Side-chain edits in a minibinder against a Pseudomonas antitoxin protein

The target was the Pseudomonas antitoxin Xre/MbcA/ParS-like toxin-binding domain-containing protein: MSPPWKVRCIDTGDGSGDAILILPTQLLAQTGLRIGDELSIKVDNEVMVLQPALHISSPHLMAGPLRADLQRIYRQHLEDYLQVPAGDSERDIHERIQAGFPAGLLQTLWERGILPLAERNRIIRFRTLKIRLAKNQLLKSSESDQLYRIVHIVAMAVATFGDSEKANRWLAKPKSNLCGSSPFEVLSTTSGLRQVEEMLIQVNDGLFN

The starting design was a 67-residue minibinder: PPPPSRRRRRDARFVLVGPNGSAAPLELEFAEDEPEPPDAVAMYLRLEDMDSRVPSRIRILRGDEAR

In silico complex, binder last:
């Protein structure tokens, strides 16, 4: 483990118990953090872990806890699945979700075997999808958000397991941690999405211990 | 040695994890009066919340915006 970064800490002086941590620019560059990013705190084995906070509409932060080598693989899959240009910013992807992804993208993901039929049907009713495809229309913002959540998790799982078929099997299998639901079944909620992300991160930690 | 005070937050171990998955251990040093560097970035941290199981949301700010 590298030596710790020495970080200056200044009490705000207002009696609130707040402190200001002075983060060197090199530390931000090393971690990939930027001004405006949000962090959360958790306790892990008596260590305070400051990590990116999850946001439903902030796709880049959802993959932040992966190791650097897996982060690259995850990004390549995410960009391929969503058909977004390499280097799109968080704002660009958020705007695409709000505007709606093409309905043809969803159909293509199903045809490629990336997205199972059950998950396609959770995003949009088949009858509605047929109409959107015939008219070259976009998915609604809510449908695009759900598509993004599923694709994000599939990309994380493929990066984790190295194989799309293994990833889909794991995502479809009931888990005791999810009260008998599968990872795919819980992605419609923020808490379910976070649970699945944490499960994949723990699998990564266990594979390389 | 005397027992640690209930406010021994300065001894807590911190790790900063970035979106790229890298982990950077931090050692906090309380600064008394020196100005922050102009290219520094500041983060508000409520030190009393370190024992909470419900994490606070913390935003990274420019140093001049943190004051």
């Amino acid at each position: 483990m590298s030596p710790p970064w020495k970080v200056r800490c200044i009490d705000t002086g207002d009696g609130s118990g707040d402190a200001i941590l002075i983060l060197p620019t090199q530390l931000l560059a090393q971690t990939g953090l930027r001004i405006g990013d949000e962090l959360s705190i958790k306790v892990d084995n008596e260590v305070m872990v400051l990590q990116p906070a999850l946001h439903i509409s902030s796709p880049h932060l959802m993959a932040g806890p992966l190791r650097a080598d897996l982060q690259r693989i995850y990004r390549q899959h995410l960009e391929d699945y969503l058909q977004v240009p390499a280097g799109d910013s968080e704002r660009d992807i958020h705007e695409r979700i709000q505007a709606g992804f093409p309905a043809g993208l969803l159909q293509t993901l199903w045809e490629r075997g990336i997205l199972p039929l059950a998950e396609r049907n959770r995003i949009i009713r088949f009858r509605t999808l047929k109409i959107r495809l015939a008219k070259n229309q976009l998915l609604k913002s809510s449908e695009s958000d759900q598509l993004y959540r599923i694709v994000h998790i599939v990309a994380m799982a493929v990066a984790t397991f190295g194989d799309s078929e293994k990833a889909n099997r794991w995502l479809a299998k009931p888990k005791s941690n999810l009260c008998g639901s599968s990872p795919f079944e819980v992605l419609s909620t923020t808490s379910g999405l976070r649970q699945v992300e944490e499960m994949l991160i723990q699998v990564n930690d266990g594979l390389f211990n | 040695p005397p027992p640690p005070s209930r406010r021994r937050r300065r001894d807590a171990r911190f790790v900063l994890v970035g979106p790229n998955g890298s982990a950077a251990p931090l050692e906090l040093e309380f600064a008394e009066d020196e100005p922050e560097p102009p290219d520094a970035v500041a983060m508000y941290l409520r030190l009393e919340d370190m024992d909470s199981r419900v994490p606070s949301r913390i935003r990274i700010l420019r140093g001049d915006e943190a004051r």

The site lay in the target's N-terminal region, where four binder strands paired with target backbone around W5 to C9, A19 to L23, G36 to L39 and M48 to L50. Binder side chains met hydrophobic target residues such as V7, L21 and L50. All structures and binding outcomes here were computed rather than measured. Each candidate was made from, and compared with, the best design so far, called the incumbent.

The first candidate carried G21D/E29M. Binder G21 had no steady contact, while E29 lay against target K6 and paired with target V7 and C9. Compared with the incumbent, the edits were predicted to preserve affinity and were not kept. The pose shifted, with M29 touching target P4 and pairing with target W5 and V7, so one backbone pairing apparently replaced another.

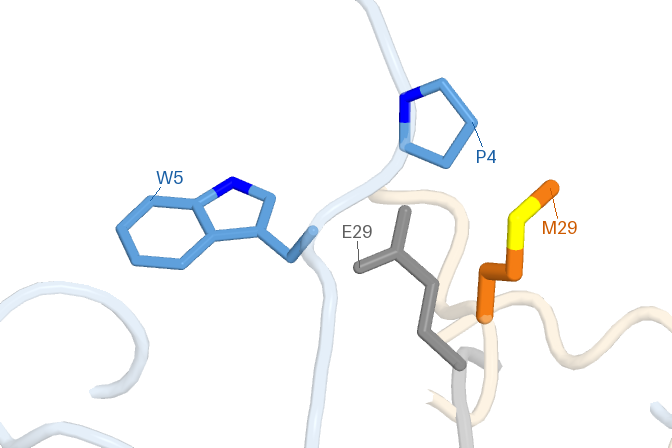
E29M near target P4 and W5, with the old side chain gray, the new one orange and target residues blue. Each close-up shows one of several predicted models, with close polar atoms joined by dashes; a bond that most other predictions lack is treated as absent in the text.

L26I altered a leucine resting on target V7. Predicted affinity stood level with the incumbent's, and leucine stayed. Isoleucine also reached target V7, suggesting that either hydrophobic shape served.

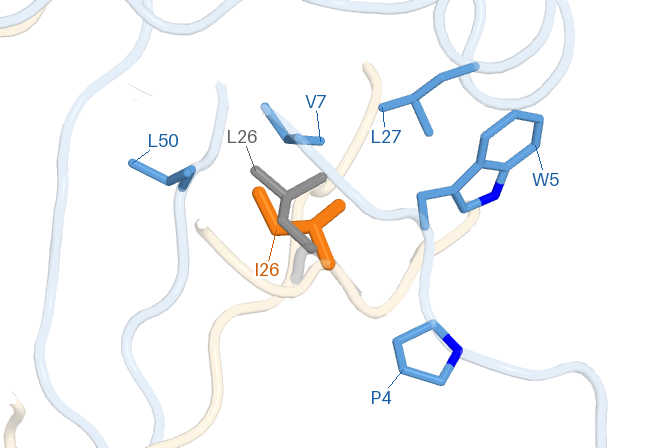
L26I among target W5, V7, L27 and L50.

V41P replaced a third-strand valine that hydrogen-bonded to the backbone of target L23 and touched target L28 and I35. All told, the variant was predicted to bind far more strongly, and it became the incumbent. Proline kept those contacts, while binder R9 gained a salt bridge to target D11 and binder R46 lost one to target D18. Proline's ring restricts the backbone and may have held it in a shape suited to pairing, although the unchanged local contacts did not explain the gain.

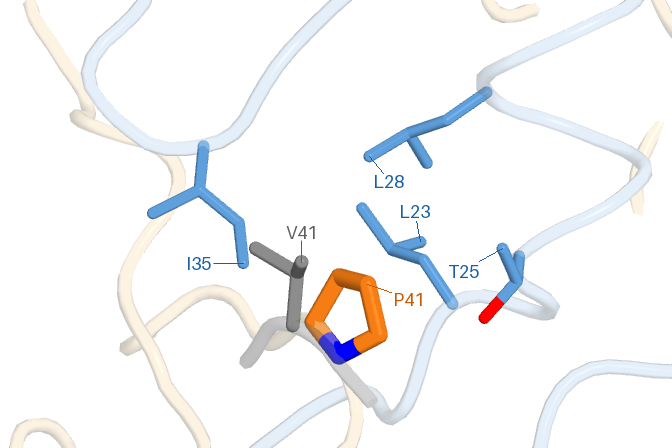
V41P beside target L23, T25, L28 and I35.

R6L replaced a loop arginine salt-bridged to target D11. The edit was predicted to preserve affinity and was set aside. Leucine found no steady partner, which suggested that the bridge contributed little.

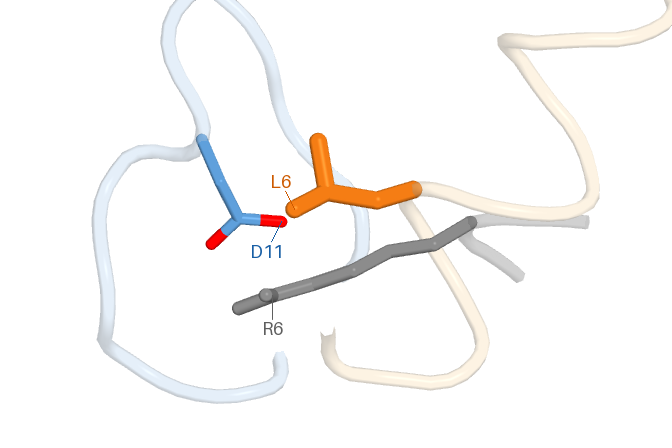
R6L near target D11.

In P25A/L28V, the proline had touched target P4 and paired with target W5, and the leucine had contacted target V7, C9 and L21. Modelled affinity matched that of the incumbent, which remained. Alanine kept proline's contacts, and the shorter valine lost only target L21, apparently a dispensable contact.

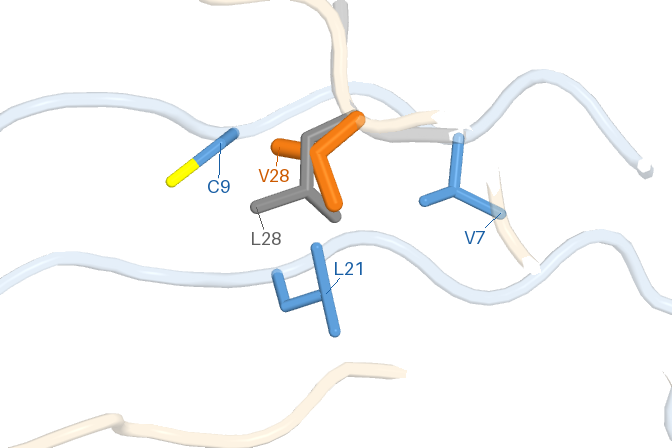
L28V with target V7, C9 and L21.

N20R/E34N changed an asparagine hydrogen-bonded to the backbone of target Q30 and T31, and a glutamate salt-bridged to target R8. The variant was expected to bind no differently and was dropped. R20 had no steady contact and N34 only grazed target R8 and I10, so the original polar links probably added little.

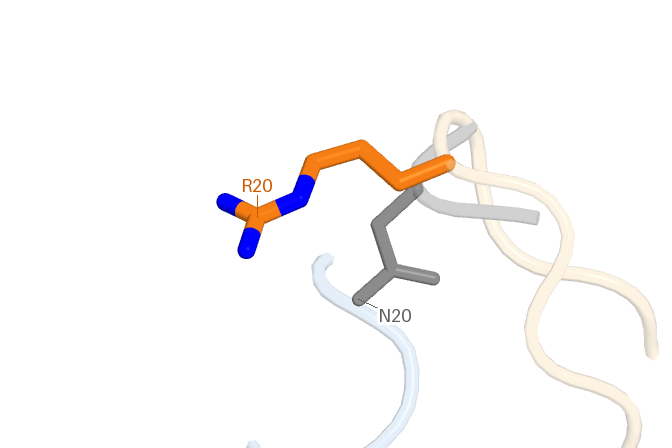
N20R, with no target residue close enough to draw.

R6L/E36V/L47R came next. Binder R6 had bridged to target D11, E36 had touched target I10, and L47 had touched target G17 while its backbone bonded to target D18. Together the edits were predicted to enhance affinity, and all were carried forward. L6 had no steady contact, V36 lay against target I20, and R47 kept leucine's contacts. Elsewhere, binder A31 gained a backbone bond with target D11. Valine may have suited the hydrophobic surface, and arginine the acidic loop. R6L alone had been neutral, but no single edit could be credited.

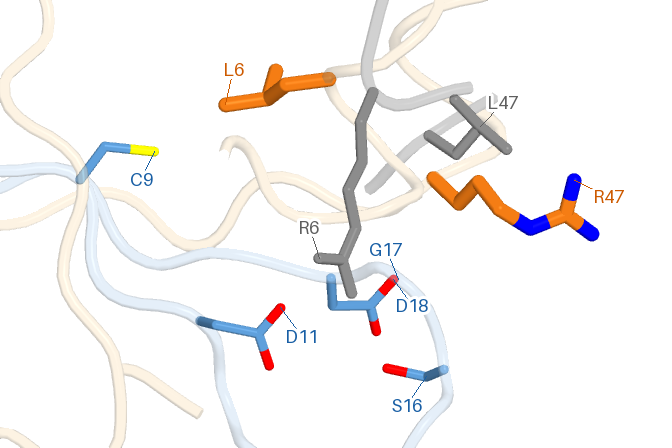
L47R and R6L near target D11, G17 and D18.

R13T changed a first-strand residue paired with the backbone of target M48. Computed affinity stood level with the incumbent's, so arginine stayed. Threonine kept that pairing and added one with target E46, suggesting a position that worked mainly through its backbone.

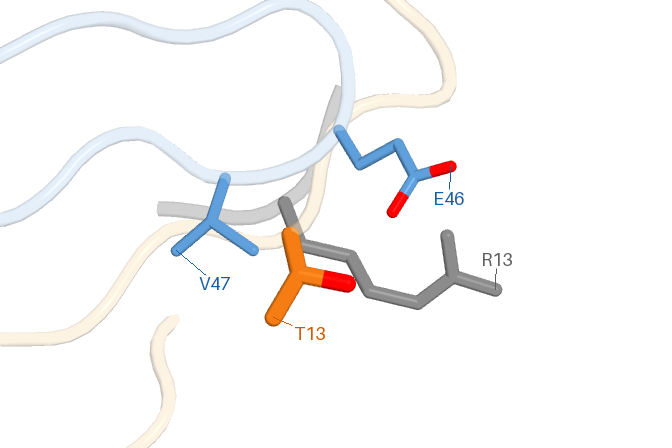
R13T beside target E46 and V47.

N20Y replaced the asparagine bonded to target Q30 and T31. Overall, the variant was predicted to bind no differently and was not kept. Tyrosine instead reached target E90 and H94, perhaps trading one modest interaction for another.

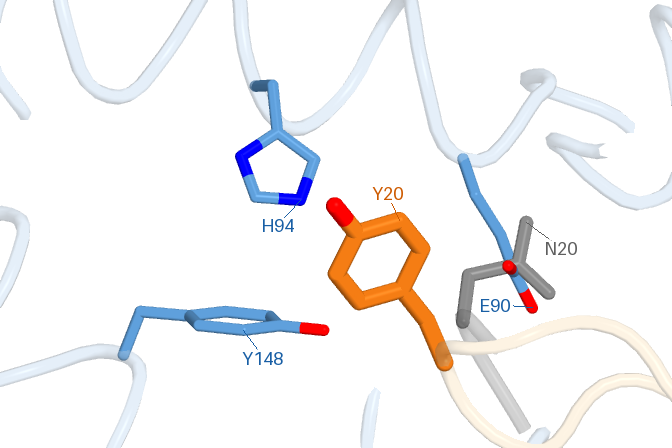
N20Y with target E90, H94 and Y148.

In A12R/V36F/Y44F, the alanine had lacked steady contact, the valine had touched target I20, and the tyrosine had lain against target T12, D18 and I20, hydrogen-bonding to that aspartate. The edits were predicted to preserve affinity, leaving the incumbent in place. R12 reached target V43 and M48, and F36 covered target I10, I20 and I22. F44, lacking the hydroxyl, merely touched target D18. Gains and losses may have cancelled.

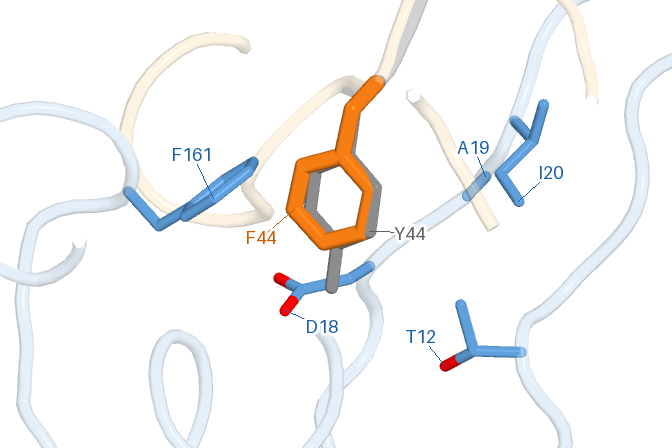
Y44F near target T12, D18 and I20.

P3H/R57H changed a proline that brushed target A19 and an arginine that touched target A53 and salt-bridged to target E38. Predicted affinity was level with the incumbent's, and neither edit was kept. H3 made hydrogen bonds with target D11 and G15. H57 hydrogen-bonded to target E38, plausibly standing in for the salt bridge.

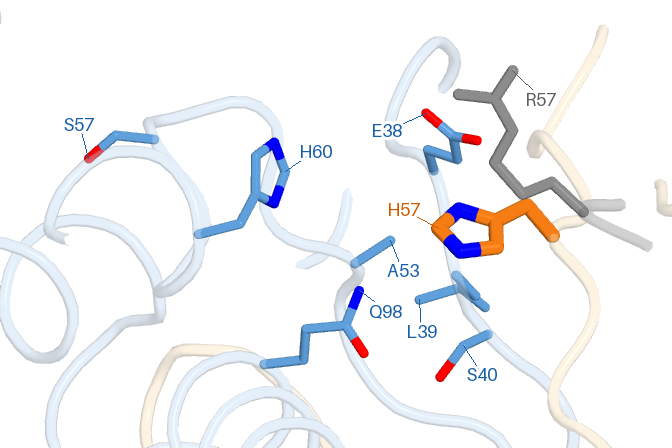
R57H among target E38, S40 and A53.

R59T/I60W altered the fourth strand. Binder R59 had bonded to target G36 and bridged to target E38. Binder I60 had paired with target G36 and D37 while nestling among target L23, L28, L33, I35 and L39. All told, the variant was predicted to bind more weakly and was rejected. W60 touched only target I35, which T59 scarcely reached. Tryptophan was probably too bulky for the hydrophobic cluster, though losing the arginine may also have mattered.

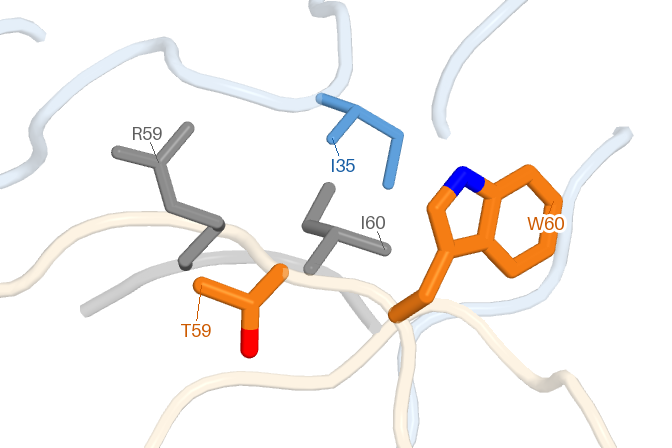
I60W and R59T beside target I35.

R13V/N20Q replaced the arginine paired with target M48 and the asparagine bonded to target Q30 and T31. The pair was predicted to preserve affinity and was set aside. V13 paired with target E46 and M48 and touched target F161, while Q20 had no steady partner. Both positions again seemed tolerant.

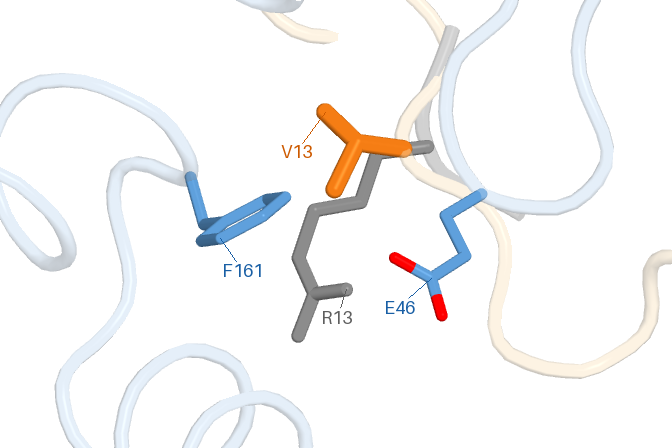
R13V near target E46 and F161.

In S5Q/A31L, the serine had no steady contact and the alanine had paired with target C9 and D11. Modelled affinity stood level with that of the incumbent, which remained. Q5 stayed free, and L31 kept the pairing and touched target R8. Binder E29 lost its bridge to that arginine, possibly offsetting the new contact.

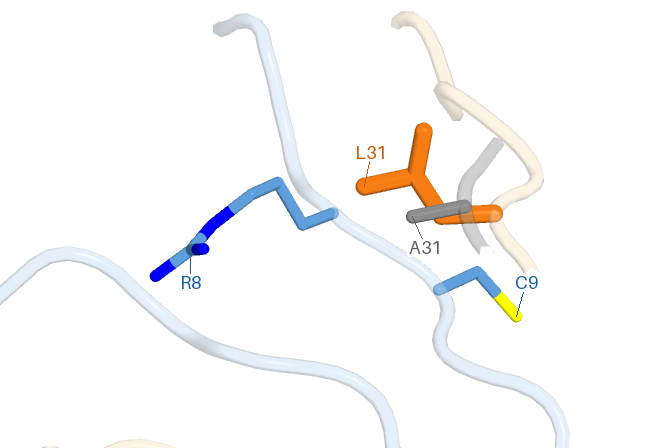
A31L beside target R8 and C9.

V17M/L45R/R67W followed. Binder V17 had paired with target L50 and touched target Q51, L45 had paired with target A19 and touched target L21, and R67 had grazed target I20. The variant was predicted to bind far more weakly and was discarded. No reliable bound arrangement emerged, so there were no contacts to interpret. A charge beside hydrophobic target L21 was one plausible cause, but the edits were not separated.

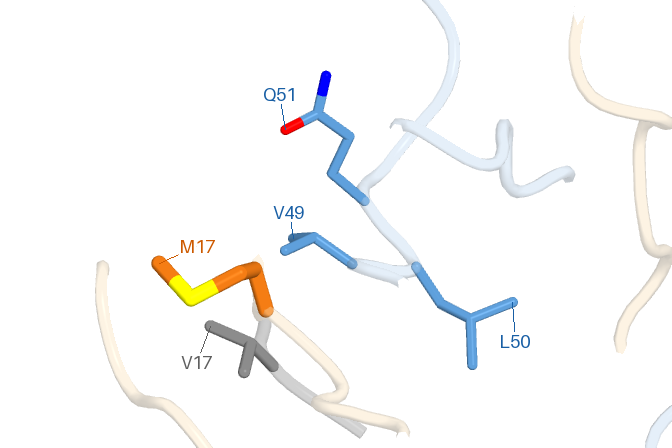
V17M with target V49, L50 and Q51.

M43V shortened a residue that paired with target L21 and reached target L23, L39 and L50. The edit was predicted to preserve affinity, and methionine stayed. Valine kept the pairing but touched only target L21. Binder I58 gained contact with target L39, which may have compensated.

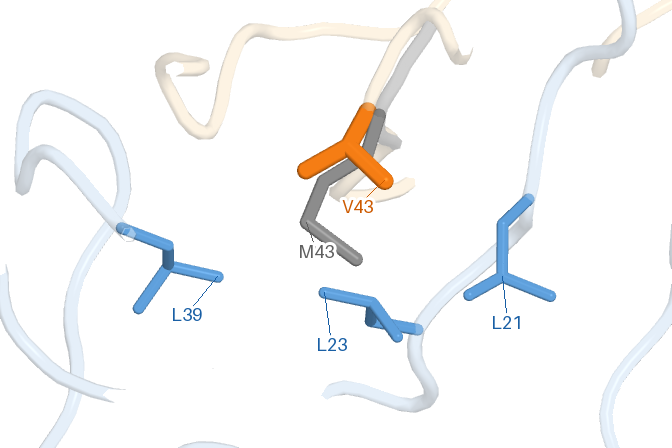
M43V among target L21, L23 and L39.

R9Y/P19R changed an arginine that brushed target V43 and a proline resting on target G32, L33 and P52. Predicted affinity stood above the incumbent's, and both edits were kept. Y9 hydrogen-bonded to the backbone of target G17 and lay against target A19. R19 kept contact with target G32, made a backbone bond with target T31 and salt-bridged to target D37. Binder S5, L6 and R8 also gained contacts. Arginine offers a charge and a backbone NH that proline lacks, and tyrosine can both pack and hydrogen-bond, so either edit or both could have helped.

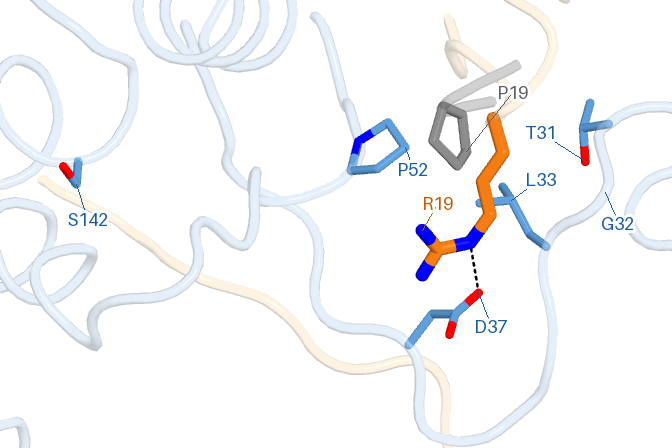
P19R near target T31, G32, L33, D37 and P52.

The best design overall, predicted to bind far more strongly than the start, carried R6L/R9Y/P19R/E36V/V41P/L47R: PPPPSLRRYRDARFVLVGRNGSAAPLELEFAEDEPVPPDAPAMYLRREDMDSRVPSRIRILRGDEAR

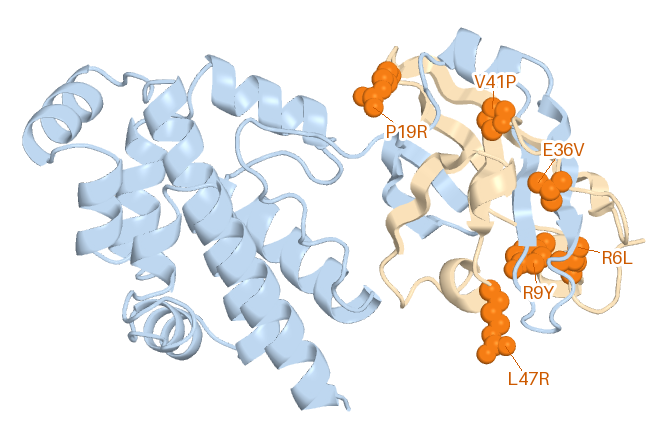
The whole final complex, with the target pale blue, the binder pale orange and side chains differing from the start as orange spheres.

For this target, the predictions favored backbone pairing along all four binder strands, supported by hydrophobic side chains at binder F14, L16, L26, L28, M43, I58 and I60. Proline at binder position 41, beside target L23, L28 and I35, was the only single edit to give a predicted gain. Other preferences emerged only in combination: valine at 36 against target I10 and I20 with arginine at 47 near target D18, and tyrosine at 9 on target A19 with arginine at 19 facing target D37.

Binder positions 13 and 20 accepted varied side chains, and 26, 28 and 43 accepted the other aliphatic residues tried. The predictions favored keeping the arginine and compact isoleucine at binder 59 and 60, along with V17 and L45. The changes to avoid were a bulky aromatic at 60 coupled with loss of R59, and a charge at 45 coupled with V17M and R67W.